# Nanobody replacements against a Nonlabens LamB/YcsF family protein

The target was a LamB/YcsF family protein from Nonlabens.

Target sequence: MKIIDLNCDLGEGMSNDELIMPHISSCNIACGGHAGDADSIKSSLQLAQKFNVRAGAHPSFEDRENFGRLKLDWSRARFRESVTRQLQLFTTTAADLQMKWHHIKMHGALYHATAHEESFAQWTVEWLQEFYPQKPIYSLPKSLLHDKCKEAGQPFIAEAFVDRAYLKNGSLVPRSQQEAVHETTEQALHQLISMAHHNQVTTLDGAHLELIADTYCIHGDNVKLVMQLPVLVKQLHQNQIQVAKYKA

Starting nanobody (VHH), numbered sequentially along the chain: EVQLVESGGGLVQPGGSLRLSCAASGFTNFGNYLIGWVRRAPGKGEELVAYILAEVGRTWYADSVKGRFTISADISKNTAYLQMNSLRVEDTAVYYCARDFSLRYGRVYADYWGQGTLVTVSS

The predicted pose of the binder on its target:
């Protein structure tokens, strides 16, 4: 039996958090950048506590119109000001509820900028070391951020994606393409078994890539897969994969 | 051929009720498909209103309709229903039935759409 962390972005205005939370082991709660506010953070934290799900902050470029998926040309100062304010909204809300929180995961364009661009990766590790040296960040394995976190002694959790198709070069198929998203339990199950049991993923063209990850993401906007989460979790268990159950 | 046929639209006063139906044909295993309602009002984009995966017994509602609308399905009749209560003027729209849809860039993409049924809420 292999135990995995299954994560999902929540508090994003999809109105499906209650459908998702019972079936995952960690969640990434929108912090007011691309979505969310104090009320939604509170609701998401209370729901995470109810189901013993590890909660983390999900900061973003401040662009609700584009849902944080368009890269903004931030300076170091703008990056620090914004992500600090978003984390303060999250951490203050958690403190008011007397609740612990587990991790940080950047959203959308900021996730990719912090993983792959020298400036954003460096600013991120500096910011984490200054304010959150004991909190893990979820990001891409073998990224610039991964390397910088290792060098700095910052906790890092490598992330892979259950519901996204991979390209031969290890990147995700762009969301604009028809085959970018795995929407069935069969597709999701096959990919997660490959990643969890065999440290590999099958690309869109049938090649196999090595992929070593500590957490596995499903997206809340994948509405068909979300509705089938109870079935997927049961099928994972039948294939010797259990979603983690953390103590309160 | 896959067909989705909506019915039950009409004119209703604020606070009133309507029941929409989506009769599906041309495919098997109706309960294994995501069936939902999408509405379009003049000058507004598409809004996903509610959806159901009947075989799993799970439903979803947009915040704008939660507590007022109820989606259900009768697998034996290949039909989904949207019970709309406490209707408001802002619920005025053409309501479309959709199958196996996803959300991309603020738009709803479905593999099959019905032709729509008009709901008008006015005094």
């Amino acid at each position: 039996m292999k135990i995995i962390d299954l994560n999902c972005d929540l508090g994003e205005g999809m109105s499906n958090d209650e459908l998702i939370m019972p079936h995952i082991s960690s969640c990434n709660i929108a912090c007011g950048g691309h979505a969310g506010d104090a009320d939604s953070i509170k609701s998401s934290l209370q729901l995470a506590q109810k189901f013993n799900v590890r909660a983390g902050a999900h900061p973003s470029f401040e662009d609700r119109e584009n849902f944080g998926r368009l890269k903004l040309d931030w300076s170091r100062a703008r990056f620090r000001e914004s992500v600090t304010r978003q984390l303060q909204l999250f951490t203050t809300t958690a403190a008011d509820l007397q609740m612990k929180w587990h991790h940080i995961k950047m959203h959308g364009a900021l996730y990719h900028a912090t993983a792959h661009e020298e400036s954003f990766a460096q600013w991120t590790v500096e910011w984490l070391q200054e304010f959150y040296p004991q909190k893990p960040i979820y990001s891409l394995p073998k990224s610039l951020l991964h390397d910088k976190c290792k060098e700095a002694g910052q906790p890092f959790i490598a992330e892979a994606f259950v519901d996204r198709a991979y390209l031969k070069n290890g990147s995700l198929v762009p969301r604009s393409q028809q085959e970018a998203v795995h929407e069935t339990t069969e597709q999701a199950l096959h990919q997660l078994i490959s990643m969890a049991h065999h440290n590999q993923v099958t690309t869109l063209d049938g090649a196999h890539l090595e992929l070593i990850a500590d957490t596995y993401c499903i997206h809340g906007d994948n509405v068909k897969l979300v509705m089938q989460l109870p079935v997927l979790v049961k099928q994972l268990h039948q294939n010797q994969i259990q979603v983690a159950k953390y103590k309160a | 051929e896959v067909q989705l046929v909506e019915s039950g639209g009409g004119l209703v006063q604020p606070g009133g009720s309507l029941r929409l139906s989506c009769a599906a044909s041309g495919f098997t295993n109706f309960g294994n498909y995501l069936i939902g309602w999408v509405r379009r009002a003049p000058g507004k984009g598409e809004e996903l209103v509610a959806y159901i995966l009947a075989e799993v017994g799970r439903t979803w509602y947009a915040d704008s309709v939660k507590g007022r609308f109820t989606i259900s399905a009768d697998i034996s009749k290949n039909t989904a229903y949207l019970q709309m209560n406490s209707l408001r003027v802002e619920d005025t729209a053409v309501y479309y039935c959709a199958r196996d849809f996803s959300l991309r860039y603020g738009r709803v993409y479905a593999d099959y759409w019905g032709q729509g049924t008009l709901v008008t809420v006015s005094s």

All structures and binding effects described here were computed, and none were measured.

1. Replacing Asp100 with Glu in the binder's CDR3 left predicted affinity about the same. Either acid lay against the target's Lys224 and formed a salt bridge with it, although the mutant lost the contact between binder Phe101 and target Val223. The site apparently tolerated an extra methylene group as long as the negative charge remained. The starting sequence stayed as the working design.

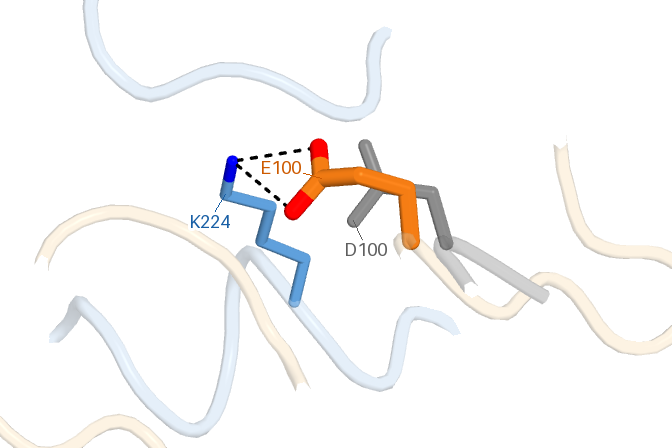
Asp100 to Glu beside target Lys224, with the old side chain in gray, the new one in orange and the target in blue. Only one of the repeated predictions is pictured each time, with dashes for its possible hydrogen bonds; the text counts only contacts that most of the models share.

2. Arg58 to His and Thr59 to Ser, made together in CDR2, were predicted to be very harmful. Arg58 had hydrogen-bonded to the backbone of target Leu19 and Met227 and rested against both residues and Pro230, while Thr59 only grazed the target. The mutant could not be placed reliably. Histidine is shorter than arginine and mostly uncharged, making position 58 the likelier cause, though the two replacements were not separated. Neither was kept.

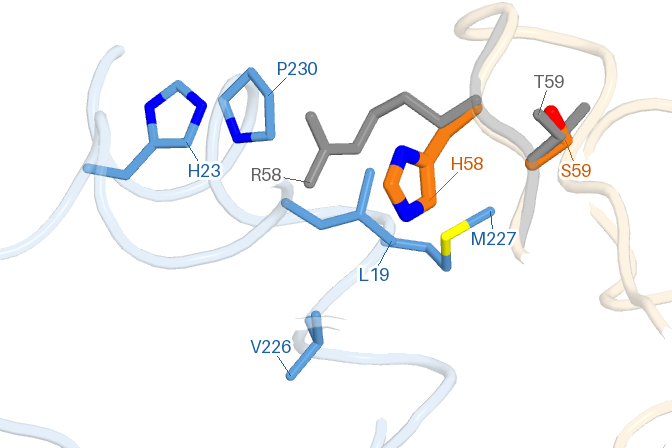
Arg58 to His and Thr59 to Ser, laid onto the earlier design's pose near target Leu19, Met227 and Pro230.

3. With Phe101 to Ile in CDR3, predicted affinity increased greatly. The phenyl ring had leaned on target Val223, whereas the smaller, branched isoleucine only brushed Val223 and Lys224. Binder Tyr105 gained a hydrogen bond to the backbone of target Arg175, and binder Asp100 lost its close packing with Lys224 but kept the salt bridge. Removing the ring may have let the loop settle more comfortably, but the contacts do not explain so large a gain. This mutant became the working design.

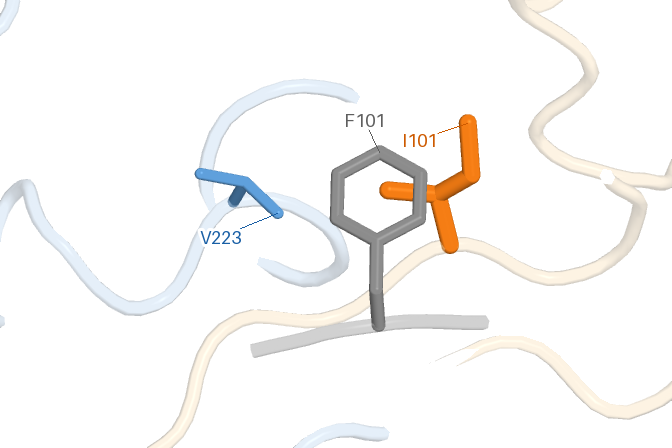
Phe101 to Ile beside target Val223.

4. The CDR2 pair Ile52 to Met and Ala54 to Ser was predicted to be helpful. Position 52 made only marginal contact with target Met227 before and after, and position 54 had no lasting partner on the target. The hydrogen bond from binder Tyr105 to target Arg175 disappeared. These contacts do not account for the improvement, and neither replacement can be credited alone. Both were carried forward.

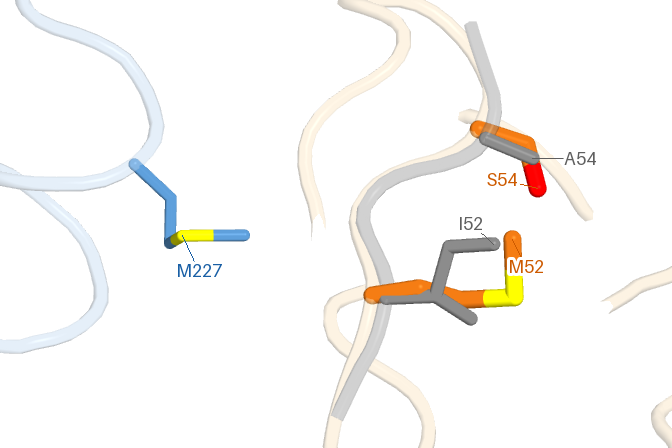
Ile52 to Met and Ala54 to Ser, shown with target Met227.

5. Arg104 to Lys in CDR3 was predicted to be harmless, with no gain either. The arginine had hydrogen-bonded to the backbone of target Gln177 and lain against Gln178. Lysine kept the positive charge but held no steady contact, which suggests that these interactions with the target loop contributed little. The working design retained Arg104.

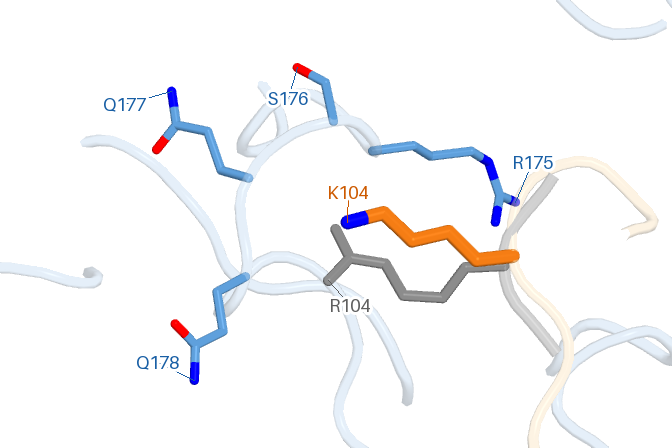
Arg104 to Lys beside target Arg175, Ser176, Gln177 and Gln178.

6. When Arg58 to Ser in CDR2 was combined with Arg104 to Gln in CDR3, predicted affinity decreased sharply. In the working design, Arg58 donated hydrogen bonds to the backbone of target Leu19, Val226 and Met227, a span that serine is too short to cover. No dependable binding position emerged for the mutant. Since the contacts of Arg104 had seemed dispensable in mutant 5, suspicion fell mainly on the loss of Arg58. Both arginines stayed.

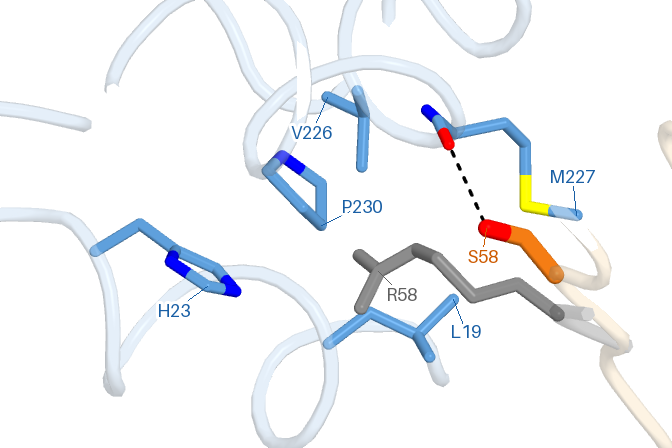
Arg58 to Ser near target Leu19, Val226, Met227 and Pro230.

7. Leu53 to His in CDR2 increased predicted affinity. Both side chains sat against target Met227 and Gln228. Elsewhere, binder Val56 drew back from target Val231, and binder Tyr105 from target Ser176. A flat, polar imidazole may suit a surface shared by methionine and glutamine better than a purely hydrophobic side chain, although no new hydrogen bond appeared. His53 joined the working design.

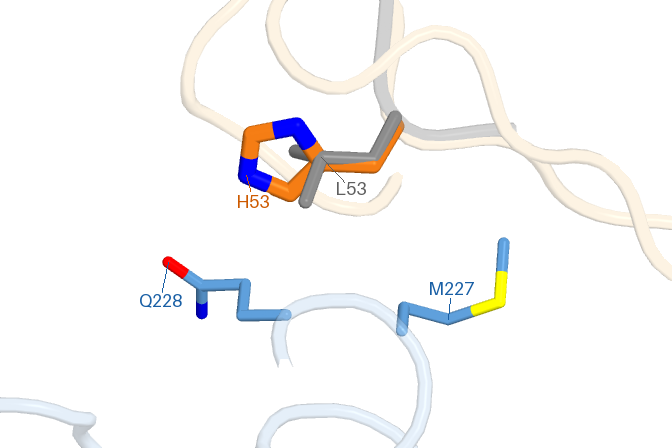
Leu53 to His beside target Met227 and Gln228.

8. Changing Asp100 to Trp in CDR3 was predicted to be severely harmful. Aspartate had formed the salt bridge with target Lys224, and the mutant had no well-defined position on the target. Tryptophan removed the charge and added a large ring system, either of which could have disrupted the site. Asp100 was retained.

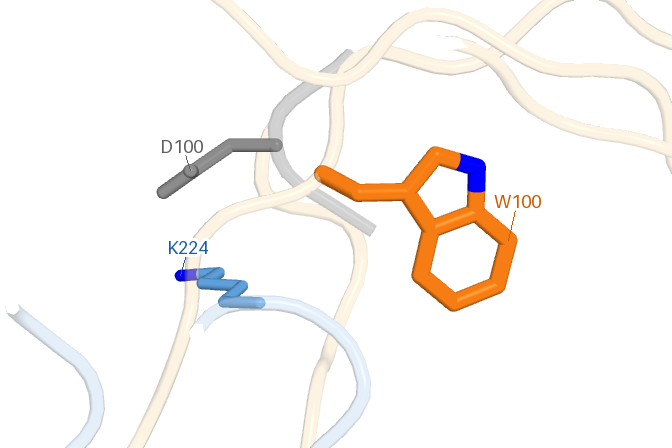
Asp100 to Trp, laid onto the earlier design's pose beside target Lys224.

9. Tyr51 to Leu in CDR2, together with Ile101 to Thr in CDR3, brought a large decrease in predicted affinity. Leucine still met target Val223 and Met227, as tyrosine had, but threonine lost isoleucine's faint contact with Val223. Binder His53 also came away from Met227, and binder Leu103 from Val223. A new contact between binder Trp60 and Met227 and a salt bridge from binder Arg104 to target Glu183 did not compensate. The smaller side chains probably covered the hydrophobic face of the target helix less well, but their separate shares were unknown. Neither was adopted.

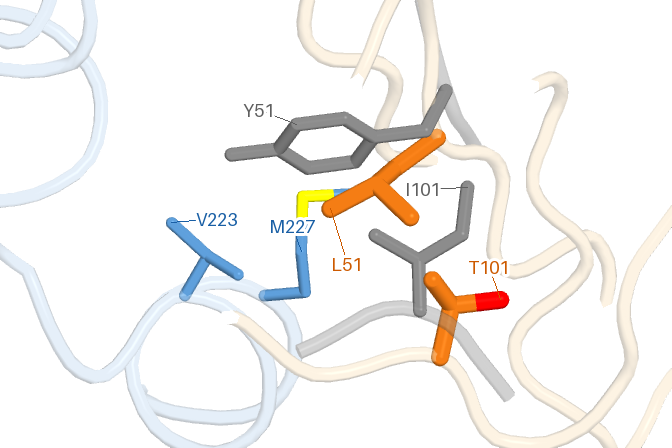
Tyr51 to Leu and Ile101 to Thr beside target Val223 and Met227.

10. Leu34 to Trp in CDR1 and Ser102 to Arg in CDR3 were jointly predicted to be very harmful. Leu34 had fitted against target Val223, Lys224 and Met227, with Ser102 at the edge of the same patch. The mutant was modelled in a different pose, with Trp34 on target Leu70 and Arg102 in a salt bridge with target Asp73. One or both larger side chains may have been too bulky for the original site. The pair was dropped.

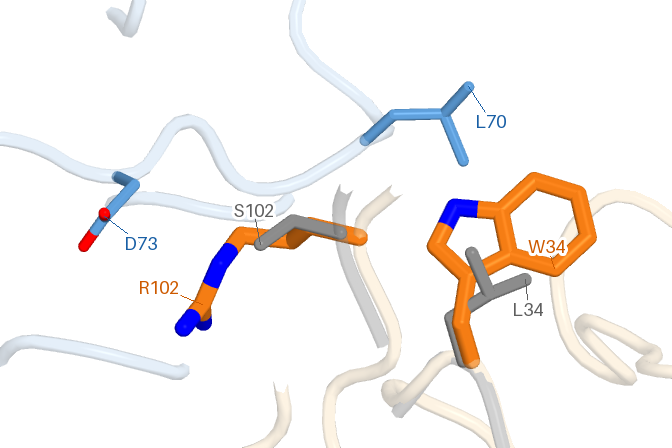
Leu34 to Trp and Ser102 to Arg near target Leu70 and Asp73, with the old binder laid onto the new pose.

11. After the single CDR3 replacement Ser102 to Leu, predicted affinity decreased. Serine had lightly touched target Glu183, Val223 and Lys224, whereas leucine pressed against Lys224. A hydrophobic group may be a poor neighbour for these charged residues, particularly the lysine that paired with binder Asp100. The working design kept serine.

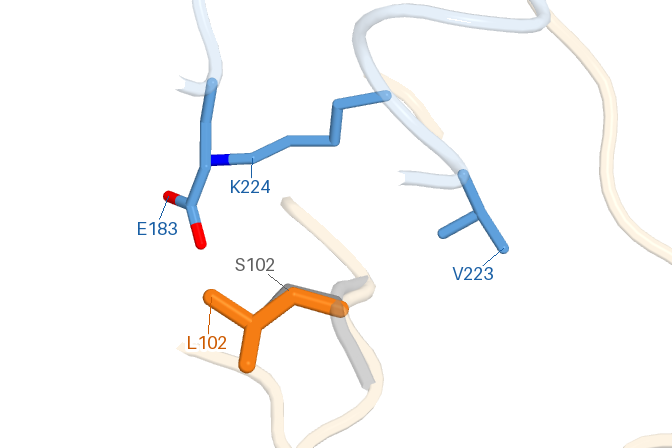
Ser102 to Leu beside target Glu183, Val223 and Lys224.

12. Val56 to Tyr in CDR2 was predicted to be harmful. Valine had skimmed target Met227, Gln228, Pro230 and Val231. Tyrosine made firmer contact with Gln228 and Val231, and binder Tyr105 returned to target Ser176. The added contacts do not explain the loss, though accommodating the large ring may have carried a cost. Val56 remained.

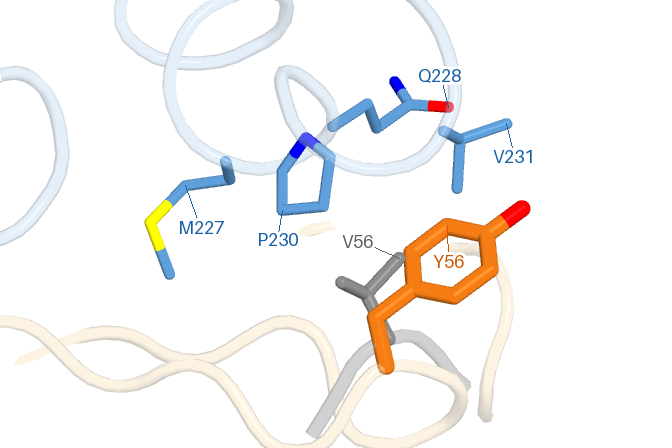
Val56 to Tyr beside target Met227, Gln228, Pro230 and Val231.

13. Asp100 to Asn in CDR3 decreased predicted affinity greatly. The salt bridge with target Lys224 was gone, and the binder took another pose, with Asn100 against target Lys71 and hydrogen-bonded to target Glu117. Asparagine is nearly the size of aspartate but neutral. Taken with the tolerated glutamate and the disfavored tryptophan, this pointed to negative charge as the requirement at position 100. The replacement was not kept.

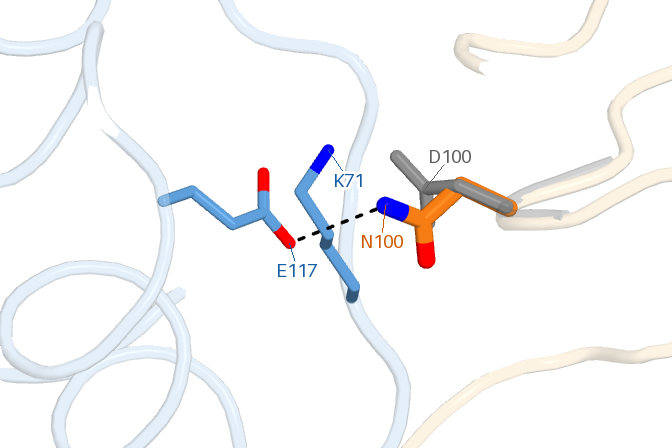
Asp100 to Asn near target Lys71 and Glu117, with the old binder laid onto the new pose.

14. With Met52 to Leu and His53 to Leu in CDR2, predicted affinity decreased. Position 52 still only grazed target Met227, and position 53 still lay on Met227 and Gln228. Binder Ser102 and Tyr105 gained contact with target Lys224 and Ser176, respectively, so the contacts offered no clear cause. The result agreed with the preference for histidine in mutant 7, although Leu52 may also have contributed. The working design was unchanged.

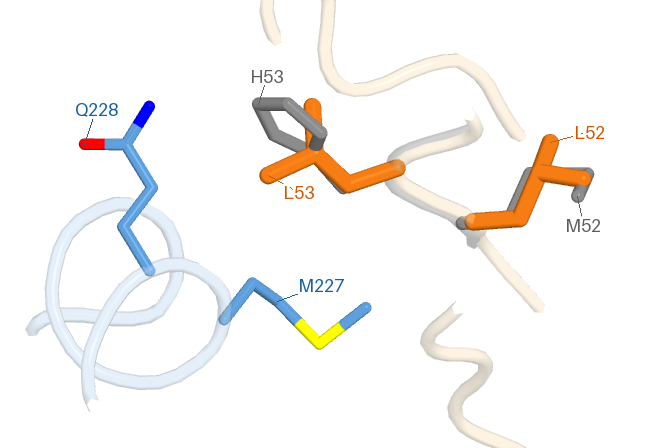
Met52 to Leu and His53 to Leu beside target Met227 and Gln228.

15. The CDR2 combination of Val56 to Leu and Arg58 to Ser was predicted to be strongly harmful. Leu56 reached target Gln228 and Val231, and binder Tyr105 reached target Ser176. Ser58, however, touched only Met227, losing arginine's backbone hydrogen bonds and its contact with target Leu19 and Pro230. Binder His53 also slipped off Met227. Every mutant lacking Arg58 fared much worse, which implicated that residue even though it was never replaced alone. Neither replacement was carried forward.

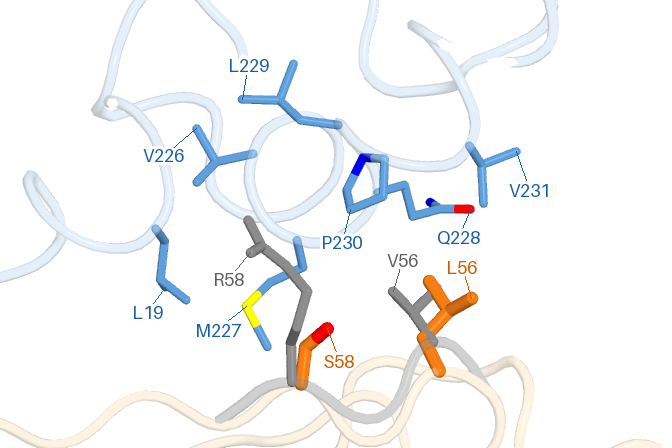
Val56 to Leu and Arg58 to Ser with target Leu19 and the stretch from Val226 to Val231.

16. Tyr105 to Gly in CDR3 made little difference to predicted affinity. The tyrosine had rested on target Arg175, and glycine, which has no side chain, made no persistent contact. As at position 104, an interaction with this target loop appeared to be expendable. Tyr105 stayed in the working design.

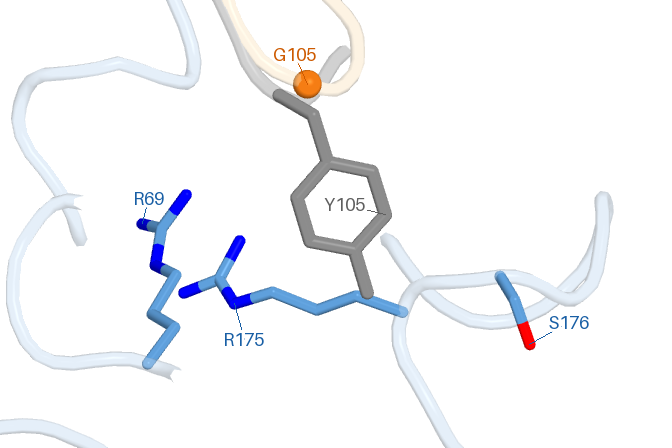
Tyr105 to Gly near target Arg69, Arg175 and Ser176.

17. Ser102 to Phe in CDR3 caused a steep decrease in predicted affinity. The ring made only glancing contact with target Glu183 and Val223 and lost serine's light touch on Lys224. That small change hardly explains the outcome, but leucine and, in a double mutant, arginine had also fared poorly here, suggesting that the loop needed a small residue. Ser102 was kept.

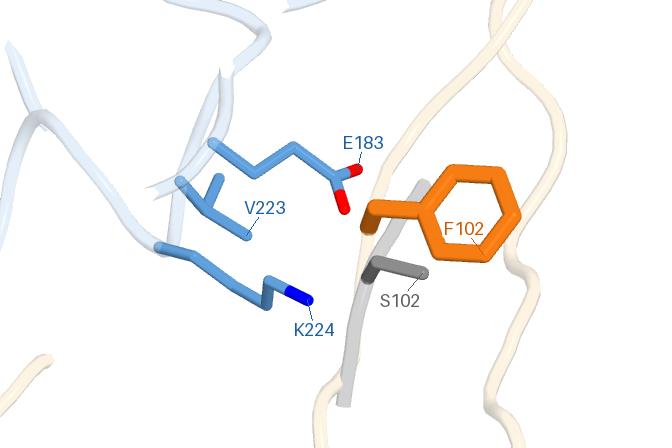
Ser102 to Phe beside target Glu183, Val223 and Lys224.

The best design overall was mutant 7, which carried Ile52 to Met, Leu53 to His, Ala54 to Ser and Phe101 to Ile. Its predicted affinity was far higher than that of the start, and its interface was modelled with confidence.

Final sequence: EVQLVESGGGLVQPGGSLRLSCAASGFTNFGNYLIGWVRRAPGKGEELVAYMHSEVGRTWYADSVKGRFTISADISKNTAYLQMNSLRVEDTAVYYCARDISLRYGRVYADYWGQGTLVTVSS

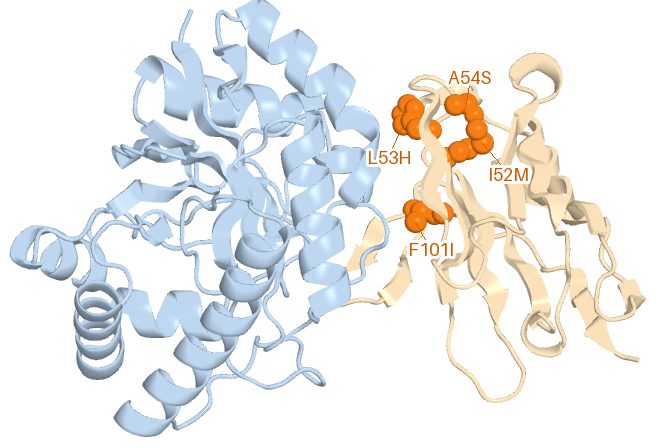
The whole final complex, with the target in pale blue, the binder in pale orange and the side chains that differ from the start as orange spheres.

The predictions favored a binder that covered the target's helical surface around Val223 and Met227 with Leu34, Tyr51, His53 and Leu103. Around that patch, they favored a long hydrogen-bond donor, arginine, at binder position 58 to reach the target backbone, and an acid, Asp or Glu, at position 100 to pair with target Lys224. Isoleucine was much preferred to phenylalanine at 101, and histidine was preferred to leucine at 53, while Met52 and Ser54 were supported as a pair. Binder Trp60 and Asp63 hydrogen-bonded to the target loop around Ser15, but were never varied.

The changes to avoid, by these predictions, were losing the charge at 100, shortening Arg58, and putting large side chains in place of Ser102 or Val56. Enlarging Leu34 and shrinking Tyr51 or Ile101 were also suspect, though tested only in pairs. Positions 104 and 105 appeared more forgiving, since each could lose its target contacts with little predicted effect.